User: The target is a bacterial DUF4406 domain-containing protein: MRVLDKLVYICHQYGGEDENKKRVTNLVKNLVQAYPNYCFLSPIHATGFFYHDISYERGMEHCLTLLDLCDEMWLFGNKSMSKGCMIEKDYCERYKIPVVDRGEYIE

The starting binder is a nanobody: QVQLQESGGGLVQPGGSLRLSCAASGSSISDATMGWYRQPPGKQREWVATIFSAGLAFYADSVKGRFAISRDNAKNTVYLQMNDLKPEDTAVYYCNADDGYGESWGQGTQVTVSS

Predicted starting complex, target first:
């Protein structure tokens, strides 16, 4: 049983860049106000602080493990997807996790 | 440092198949993330497929269902099986290894899909 209706995984490029983390911070602040019954999980904020301490593969394994817990994935920035986002999308299709394309986001 | 050499490219008709090989030397690929990229004529290099050290594989949308990446750690080799080839698959295909300390790239093998 969950307190909120959905757990939503935020798929957004990162690459270890602070600017991407700031963009996702602002995005999620807006999302929690717009969707008061949803919980948003940002893998960037959950795993980004050790991005440079482990291999890319190990970092992605953390992200995919978190994604497995989520009800769906919301994809931001779909026109120039990073490799990480493409892997996450392929994972979702394989394991039947719904992908919601949010395409537009404020730069 | 690991050295990578691709082979198996060539000319093939649409609908045909090719199997690319990437032989690694200098060090083992057993703990490396391996991948394939391609560069179509006049375009930027694009990701095709990745296989994690434990064997979990991922694919770009454009090749899903048609391409299969695999690894044989005993032979220190990675493969890309390419089926139902289309003219859009024409590119130089590059093998990539990432062992957490750095990336290594092969020299590339040309794949041409033409009538």
């Amino acid at each position: 049983m969950r307190v909120l209706d959905k757990l939503v995984y935020i798929c957004h490029q990162y690459g270890g860049e602070d600017e991407n983390k700031k963009r996702v911070t602002n995005l999620v602040k807006n999302l929690v106000q717009a969707y008061p019954n949803y919980c948003f999980l940002s893998p960037i904020h959950a795993t980004g602080f050790f991005y440079h301490d482990i291999s890319y593969e190990r970092g992605m394994e953390h992200c995919l493990t978190l994604l497995d817990l989520c009800d769906e994935m919301w994809l931001f920035g779909n026109k120039s997807m990073s490799k990480g986002c493409m892997i996450e999308k392929d994972y979702c299709e394989r394991y039947k996790i719904p992908v919601v394309d949010r395409g537009e986001y404020i730069e | 440092q690991v050295q990578l050499q691709e082979s198996g490219g060539g000319l093939v008709q649409p609908g045909g198949s090719l199997r690319l090989s990437c032989a690694a030397s200098g060090s083992s690929i057993s703990d490396a993330t391996m991948g394939w990229y391609r560069q179509p004529p006049g375009k930027q290099r694009e990701w095709v497929a990745t296989i994690f050290s434990a064997g979990l594989a991922f694919y770009a949308d454009s090749v899903k269902g048609r391409f299969a990446i695999s690894r044989d750690n005993a032979k220190n080799t990675v493969y890309l099986q390419m089926n139902d080839l289309k003219p859009e698959d024409t590119a130089v295909y590059y093998c990539n290894a990432d062992d957490g300390y750095g990336e290594s790239w092969g020299q590339g093998t040309q794949v041409t899909v033409s009538s």

How does it sit on the target?

Model: All structures and binding outcomes here are computed, not measured. Numbering runs sequentially along each chain, without an antibody scheme.

The nanobody lies against target helices, mainly through CDR2 and its framework. Its Trp47, Phe52 and Phe58 cover a largely nonpolar patch that includes target Met60, Leu64, Met86 and Ile87. Binder Thr33 and Ser53 hydrogen-bond to target Glu57, and binder Tyr37 to target Lys83. Binder Asp61 forms a salt bridge with target Lys89, as binder Lys64 does with target Asp90 and Glu93.

User: The first round gives the binder tryptophan in place of Phe52, aspartate in place of Ser53 and tyrosine in place of Phe58. Phe52 rests on target Glu57, Met60 and Glu61, Ser53 bonds to that Glu57, and Phe58 covers target Leu64, Ile87, Asp90 and Tyr91. Is the variant expected to bind worse?

Model: Yes, far worse, with no reliable pose. Larger rings may crowd the patch and aspartate may repel target Glu57, but their effects can't be separated.

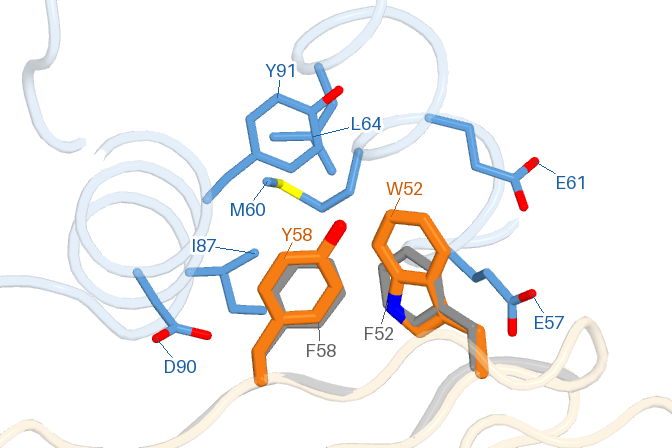
Tryptophan in place of Phe52 and tyrosine in place of Phe58, overlaid on the earlier pose near target Met60 and Ile87, with old side chains gray, new ones orange and target residues blue. These views use one predicted model apiece and draw its polar contacts as dashes; the text counts only contacts that most of the models share.

User: What's the predicted outcome of serine in place of Thr33, methionine in place of Phe58 and phenylalanine in place of Tyr59? Thr33 bonds to target Glu57, Phe58 covers the nonpolar patch, and Tyr59's backbone bonds to target Asp90.

Model: A large reduction, and the binder can't be placed confidently. Losing Phe58's flat ring is one possible cause.

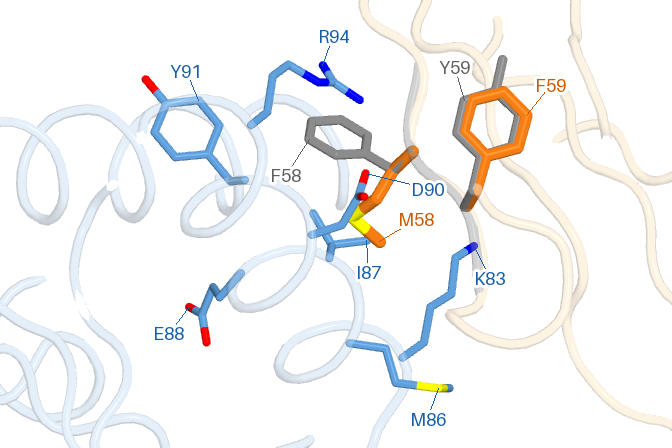
Methionine in place of Phe58 and phenylalanine in place of Tyr59, overlaid near target Ile87, Asp90 and Tyr91.

User: Binder Thr50 only grazes target Lys83. How does glycine in place of Thr50 stack up against the working design, still the original?

Model: Behind it in predicted binding. Glycine makes no lasting target contact. So small a contact change explains little, though threonine may help hold CDR2 in shape.

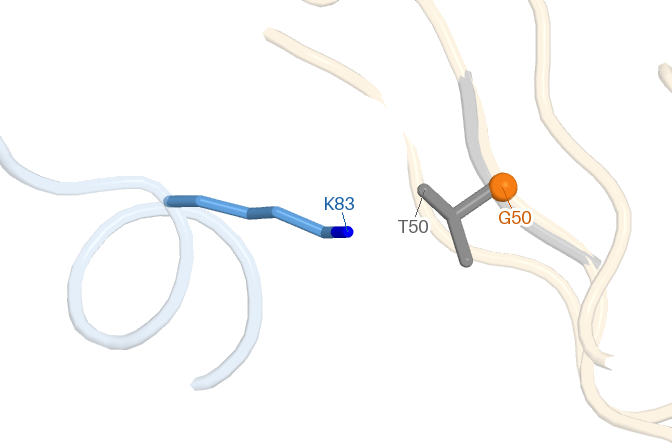
Glycine in place of Thr50, with target Lys83.

User: Take asparagine in place of Ser53, phenylalanine in place of Leu56 and arginine in place of Phe58. Ser53 bonds to target Glu57, Leu56 brushes target Arg94 and Tyr95, and Phe58 covers target Leu64 and Ile87. Is predicted binding worse?

Model: Yes, much worse, and no dependable pose emerges. Burying arginine's charge in the nonpolar patch could be costly, although the other mutations may contribute.

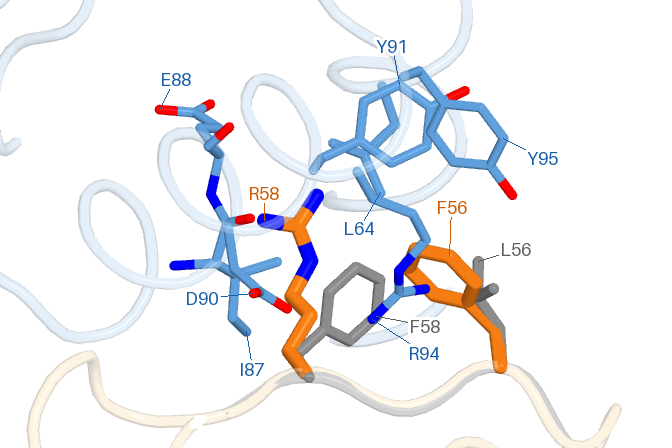
Arginine in place of Phe58 and phenylalanine in place of Leu56, overlaid near target Leu64, Ile87 and Arg94.

User: What comes of serine in place of Ala32 and glycine in place of Ser53? Ala32 skims target Glu57, which Ser53 holds through both backbone and side chain.

Model: A reduction in predicted binding. Ser32 finds no steady partner, and Gly53 keeps only the backbone bond. The missing hydroxyl at 53, or a looser loop, may be responsible.

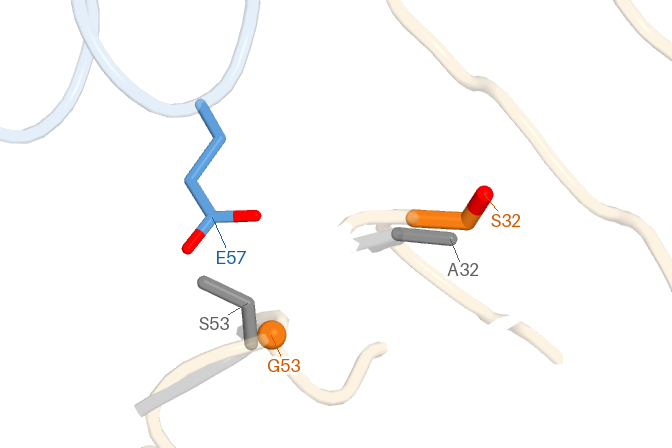
Glycine in place of Ser53 and serine in place of Ala32, with target Glu57.

User: How does tyrosine in place of Thr33, with tryptophan in place of Leu56, compare with the working design? Thr33 bonds to target Glu57, while Leu56 hardly reaches target Arg94 and Tyr95.

Model: Far behind it in the prediction, with no trustworthy pose to read contacts from. Both mutations add bulk that may not fit.

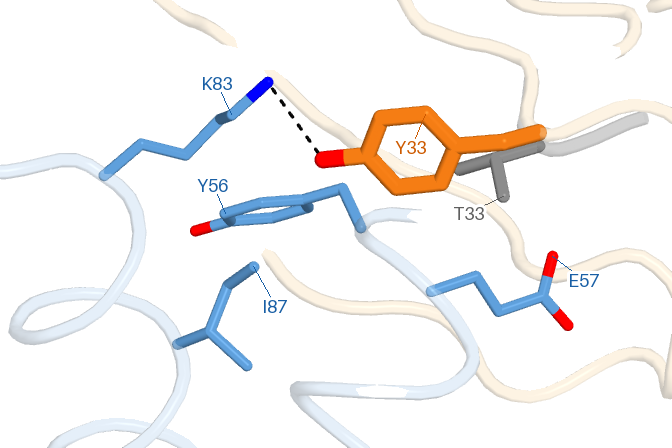
Tyrosine in place of Thr33, with target Tyr56, Glu57 and Lys83.

User: This round has leucine in place of Phe52, which lies on target Glu57, Met60 and Glu61, and arginine in place of Leu56, which skims target Arg94 and Tyr95. Is it expected to bind worse?

Model: Yes, by a wide margin, and its placement is uncertain. Leucine may cover the helix less fully than a ring, or arginine may be repelled by target Arg94.

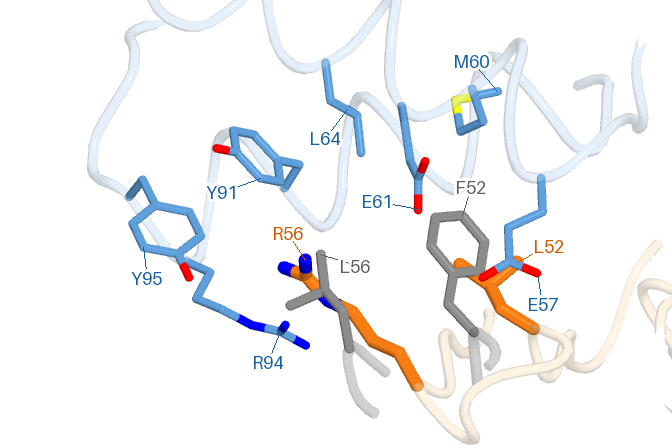
Leucine in place of Phe52 and arginine in place of Leu56, with target Met60, Glu61 and Arg94.

User: What's the outcome of glutamate in place of Thr33 and arginine in place of Ala54? Thr33 hydrogen-bonds to target Glu57, which Ala54 just brushes.

Model: A predicted improvement, so both mutations enter the working design. Glu33 forms a salt bridge with target Lys83, while Arg54 lies against target Glu61 and forms another. Matching charges probably helps, though this round can't apportion the credit.

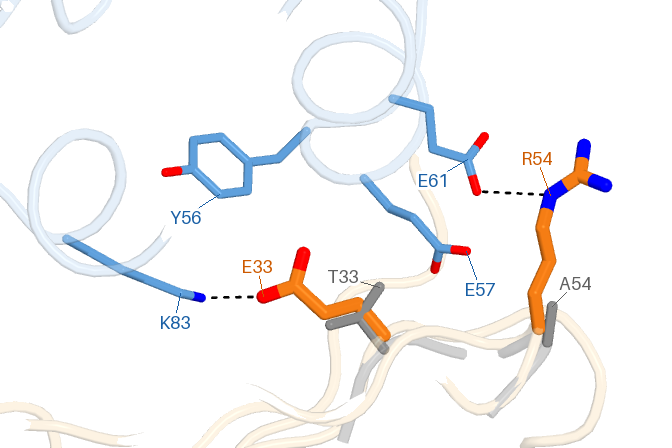
Glutamate in place of Thr33 and arginine in place of Ala54, with target Glu57, Glu61 and Lys83.

User: How does threonine in place of Ser30, with glycine in place of Arg54, stack up? Ser30 has no regular partner, and Arg54 pairs with target Glu61.

Model: Roughly level in predicted binding, so the working design keeps Ser30 and Arg54. Thr30 finds no partner either, and Gly54 merely grazes target Glu57. The lost salt bridge seems dispensable, suggesting that Glu33 supplies most of the previous gain.

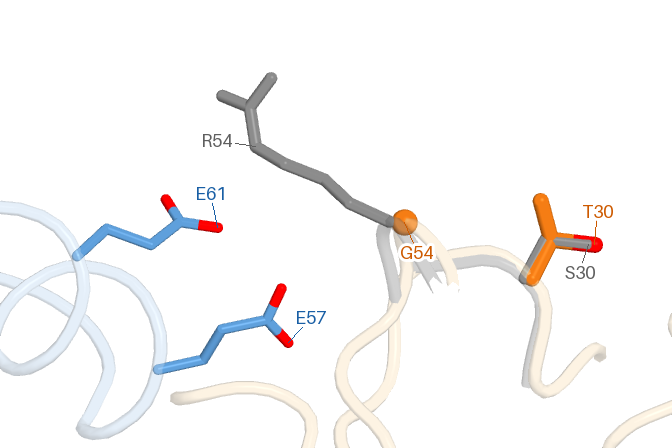
Glycine in place of Arg54 and threonine in place of Ser30, with target Glu57 and Glu61.

User: Binder Ser53 bonds twice to target Glu57. Is arginine in place of Ser53 predicted to bind worse?

Model: Yes, worse. Arg53 keeps the backbone bond and forms salt bridges with target Glu57 and Glu61. However, binder Phe52 loses its contact with target Met60, and binder Arg54 its bridge to target Glu61. The long side chain seems to gain its contacts at its neighbors' expense.

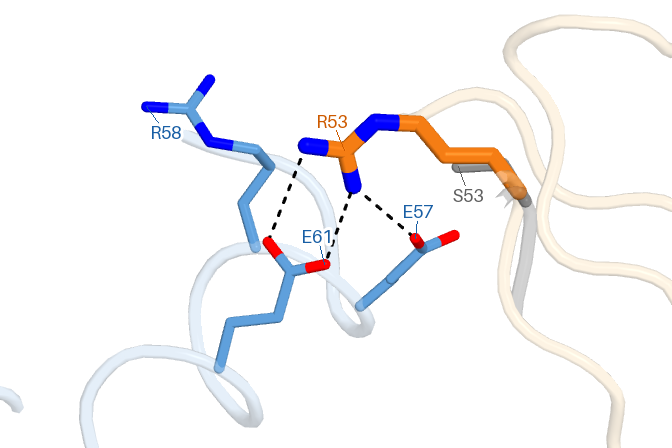
Arginine in place of Ser53, with target Glu57, Arg58 and Glu61.

User: Binder Ala57 bonds to target Arg94 through its backbone. What's the outcome of tyrosine in place of Ala57?

Model: An improvement in modelled binding, and Tyr57 is carried forward. It keeps the bond and also rests against target Arg94. Aromatic rings suit arginine's long, flat-ended side chain, which likely explains the gain.

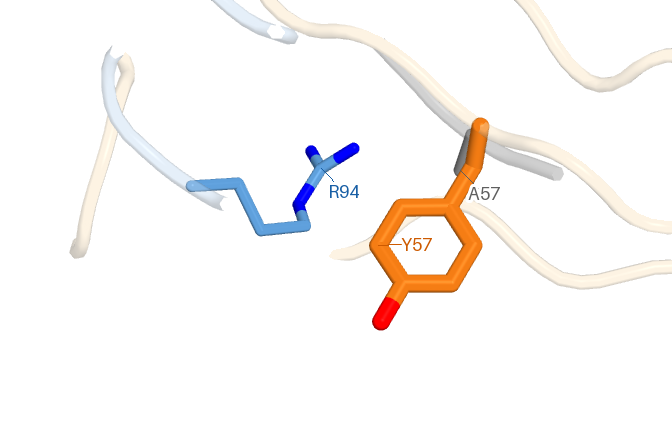
Tyrosine in place of Ala57, with target Arg94.

User: How does isoleucine in place of Phe52, with lysine in place of Phe58, compare? Phe52 still covers target Glu57, Met60 and Glu61, and Phe58 target Leu64, Ile87 and Tyr91.

Model: It is predicted to fall far behind the working design, without a credible pose. Removing both rings probably undoes the central packing, and lysine brings charge to an oily surface.

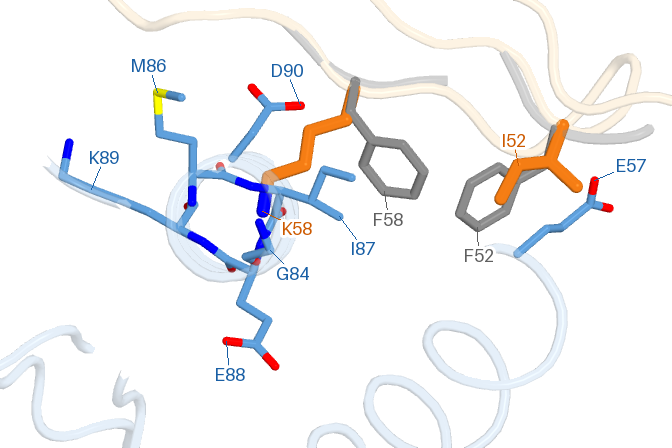
Lysine in place of Phe58 and isoleucine in place of Phe52, overlaid near target Glu57, Ile87 and Asp90.

User: In CDR3, take leucine in place of Gly100, tryptophan in place of Tyr101 and arginine in place of Gly102. Gly100 grazes target Ser55, and the others have no steady contact. Is predicted binding worse?

Model: No, better, and all three join the working design. Leu100 settles against target Ser55. Trp101 lies against target Tyr51, His52, Ser55 and Tyr56 and hydrogen-bonds to the backbone of target Ile54, while Arg102 has no lasting partner. The broad indole ring plausibly helps by extending the interface, though no mutation is tested alone.

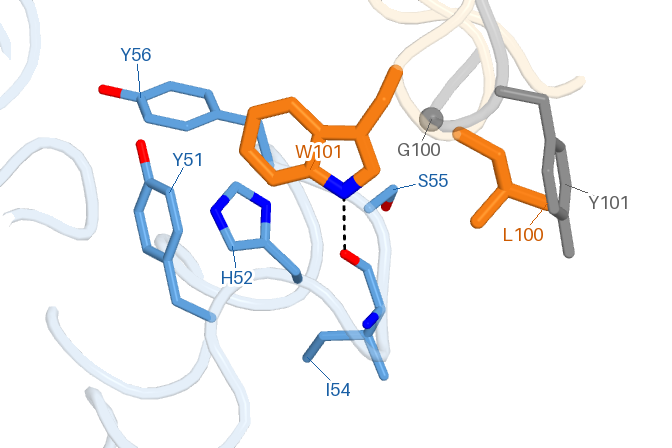
Tryptophan in place of Tyr101 and leucine in place of Gly100, with the old binder overlaid on the new pose near target Tyr51, His52 and Ser55.

User: What comes of tyrosine in place of Phe52 and phenylalanine in place of Trp101? Phe52 sits on target Glu57, Met60 and Glu61, and Trp101 on the patch around target His52.

Model: A large reduction in predicted binding. Tyr52 touches the same three residues, but Phe101 has no stable hold on the target. That points toward the smaller ring at 101, which lacks a hydrogen-bond donor, although a cost from Tyr52's hydroxyl can't be excluded.

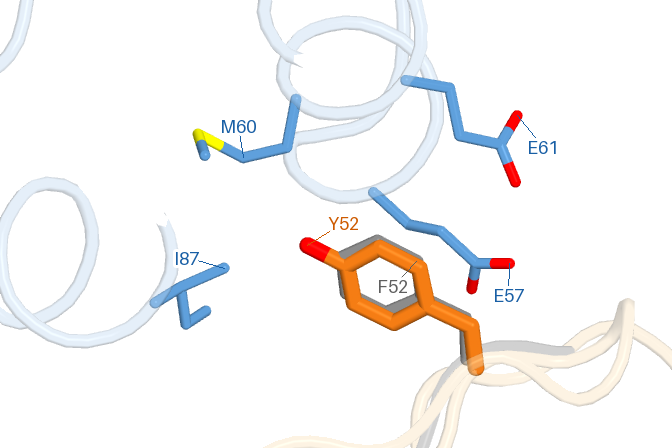
Tyrosine in place of Phe52, with target Glu57, Met60, Glu61 and Ile87.

User: How does glutamate in place of Thr50, with arginine in place of Tyr59, stack up? Thr50 now rests on target Lys83, and Tyr59's backbone bonds to target Asp90.

Model: Far behind the working design, by prediction. Both contacts persist, and Glu50 adds a salt bridge to target Lys83. But Arg59 sits near the like-charged target Arg94, binder Trp101 loses target Tyr51 and His52, and binder Arg54 stops packing against target Arg58. Repulsion and lost packing may outweigh the new bridge.

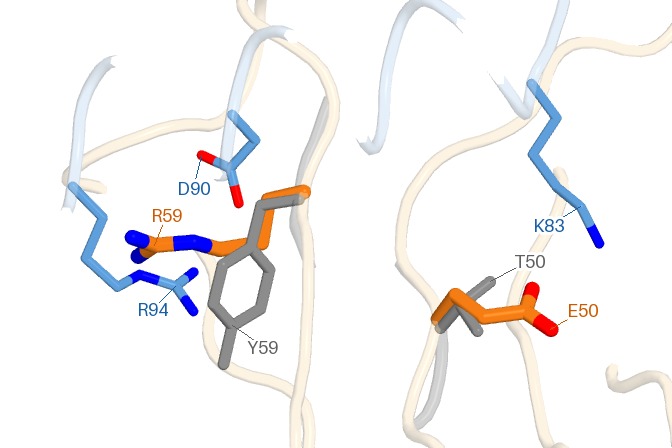
Arginine in place of Tyr59 and glutamate in place of Thr50, with target Lys83, Asp90 and Arg94.

User: Consider proline in place of Ser53 and glycine in place of Tyr59. Ser53 now bonds to target Glu57 and Arg58, and Tyr59's backbone to target Asp90. Is the variant expected to bind worse?

Model: Yes, far worse. Gly59 keeps its backbone bond, but Pro53 scarcely meets target Glu57. The pose shifts, and binder Glu33 loses target Glu57, although binder Phe52 and Arg54 pick up contacts. Proline has neither a backbone NH nor a hydroxyl, which probably matters, and glycine may loosen the strand.

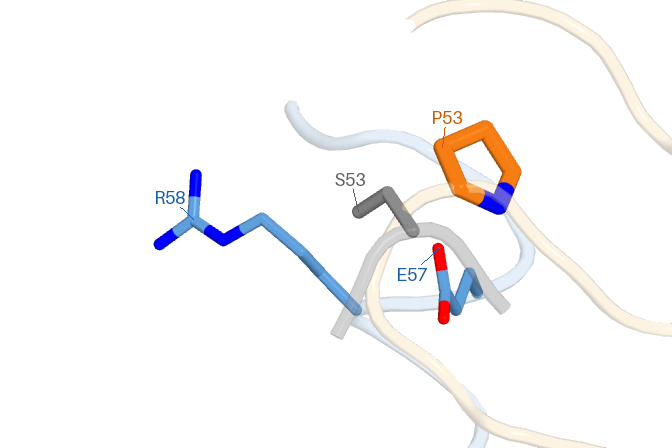
Proline in place of Ser53, with target Glu57 and Arg58.

User: Which design is best overall?

Model: The one carrying Glu33, Arg54, Tyr57, Leu100, Trp101 and Arg102. It has a confidently modelled interface and is predicted to bind far better than the start: QVQLQESGGGLVQPGGSLRLSCAASGSSISDAEMGWYRQPPGKQREWVATIFSRGLYFYADSVKGRFAISRDNAKNTVYLQMNDLKPEDTAVYYCNADDLWRESWGQGTQVTVSS

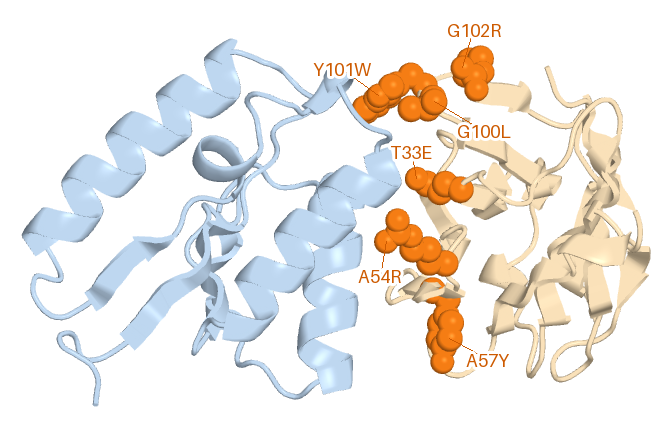
The whole final complex, with the target pale blue, the binder pale orange and side chains that differ from the start as orange spheres.

User: What does this target want from a binder?

Model: The predictions favor an aromatic center, with binder Phe52 and Phe58 on the target helices beside the unvaried Trp47. Every variant replacing either phenylalanine fares far worse, though always alongside other mutations. At the edges, they favor tyrosine at binder position 57 against target Arg94, and tryptophan at 101, accompanied by leucine at 100, on the target stretch from Tyr51 to Tyr56.

Among the binder's polar positions, they favor glutamate at 33 facing target Lys83, a small hydrogen-bonding serine at 53 for target Glu57, and threonine at 50. Position 54 appears tolerant. They argue against glycine at 50 and, less certainly, against glycine or proline at 53 and positive charge at 58 or beside target Arg94. They also disfavor new salt bridges that come at the cost of existing aromatic packing.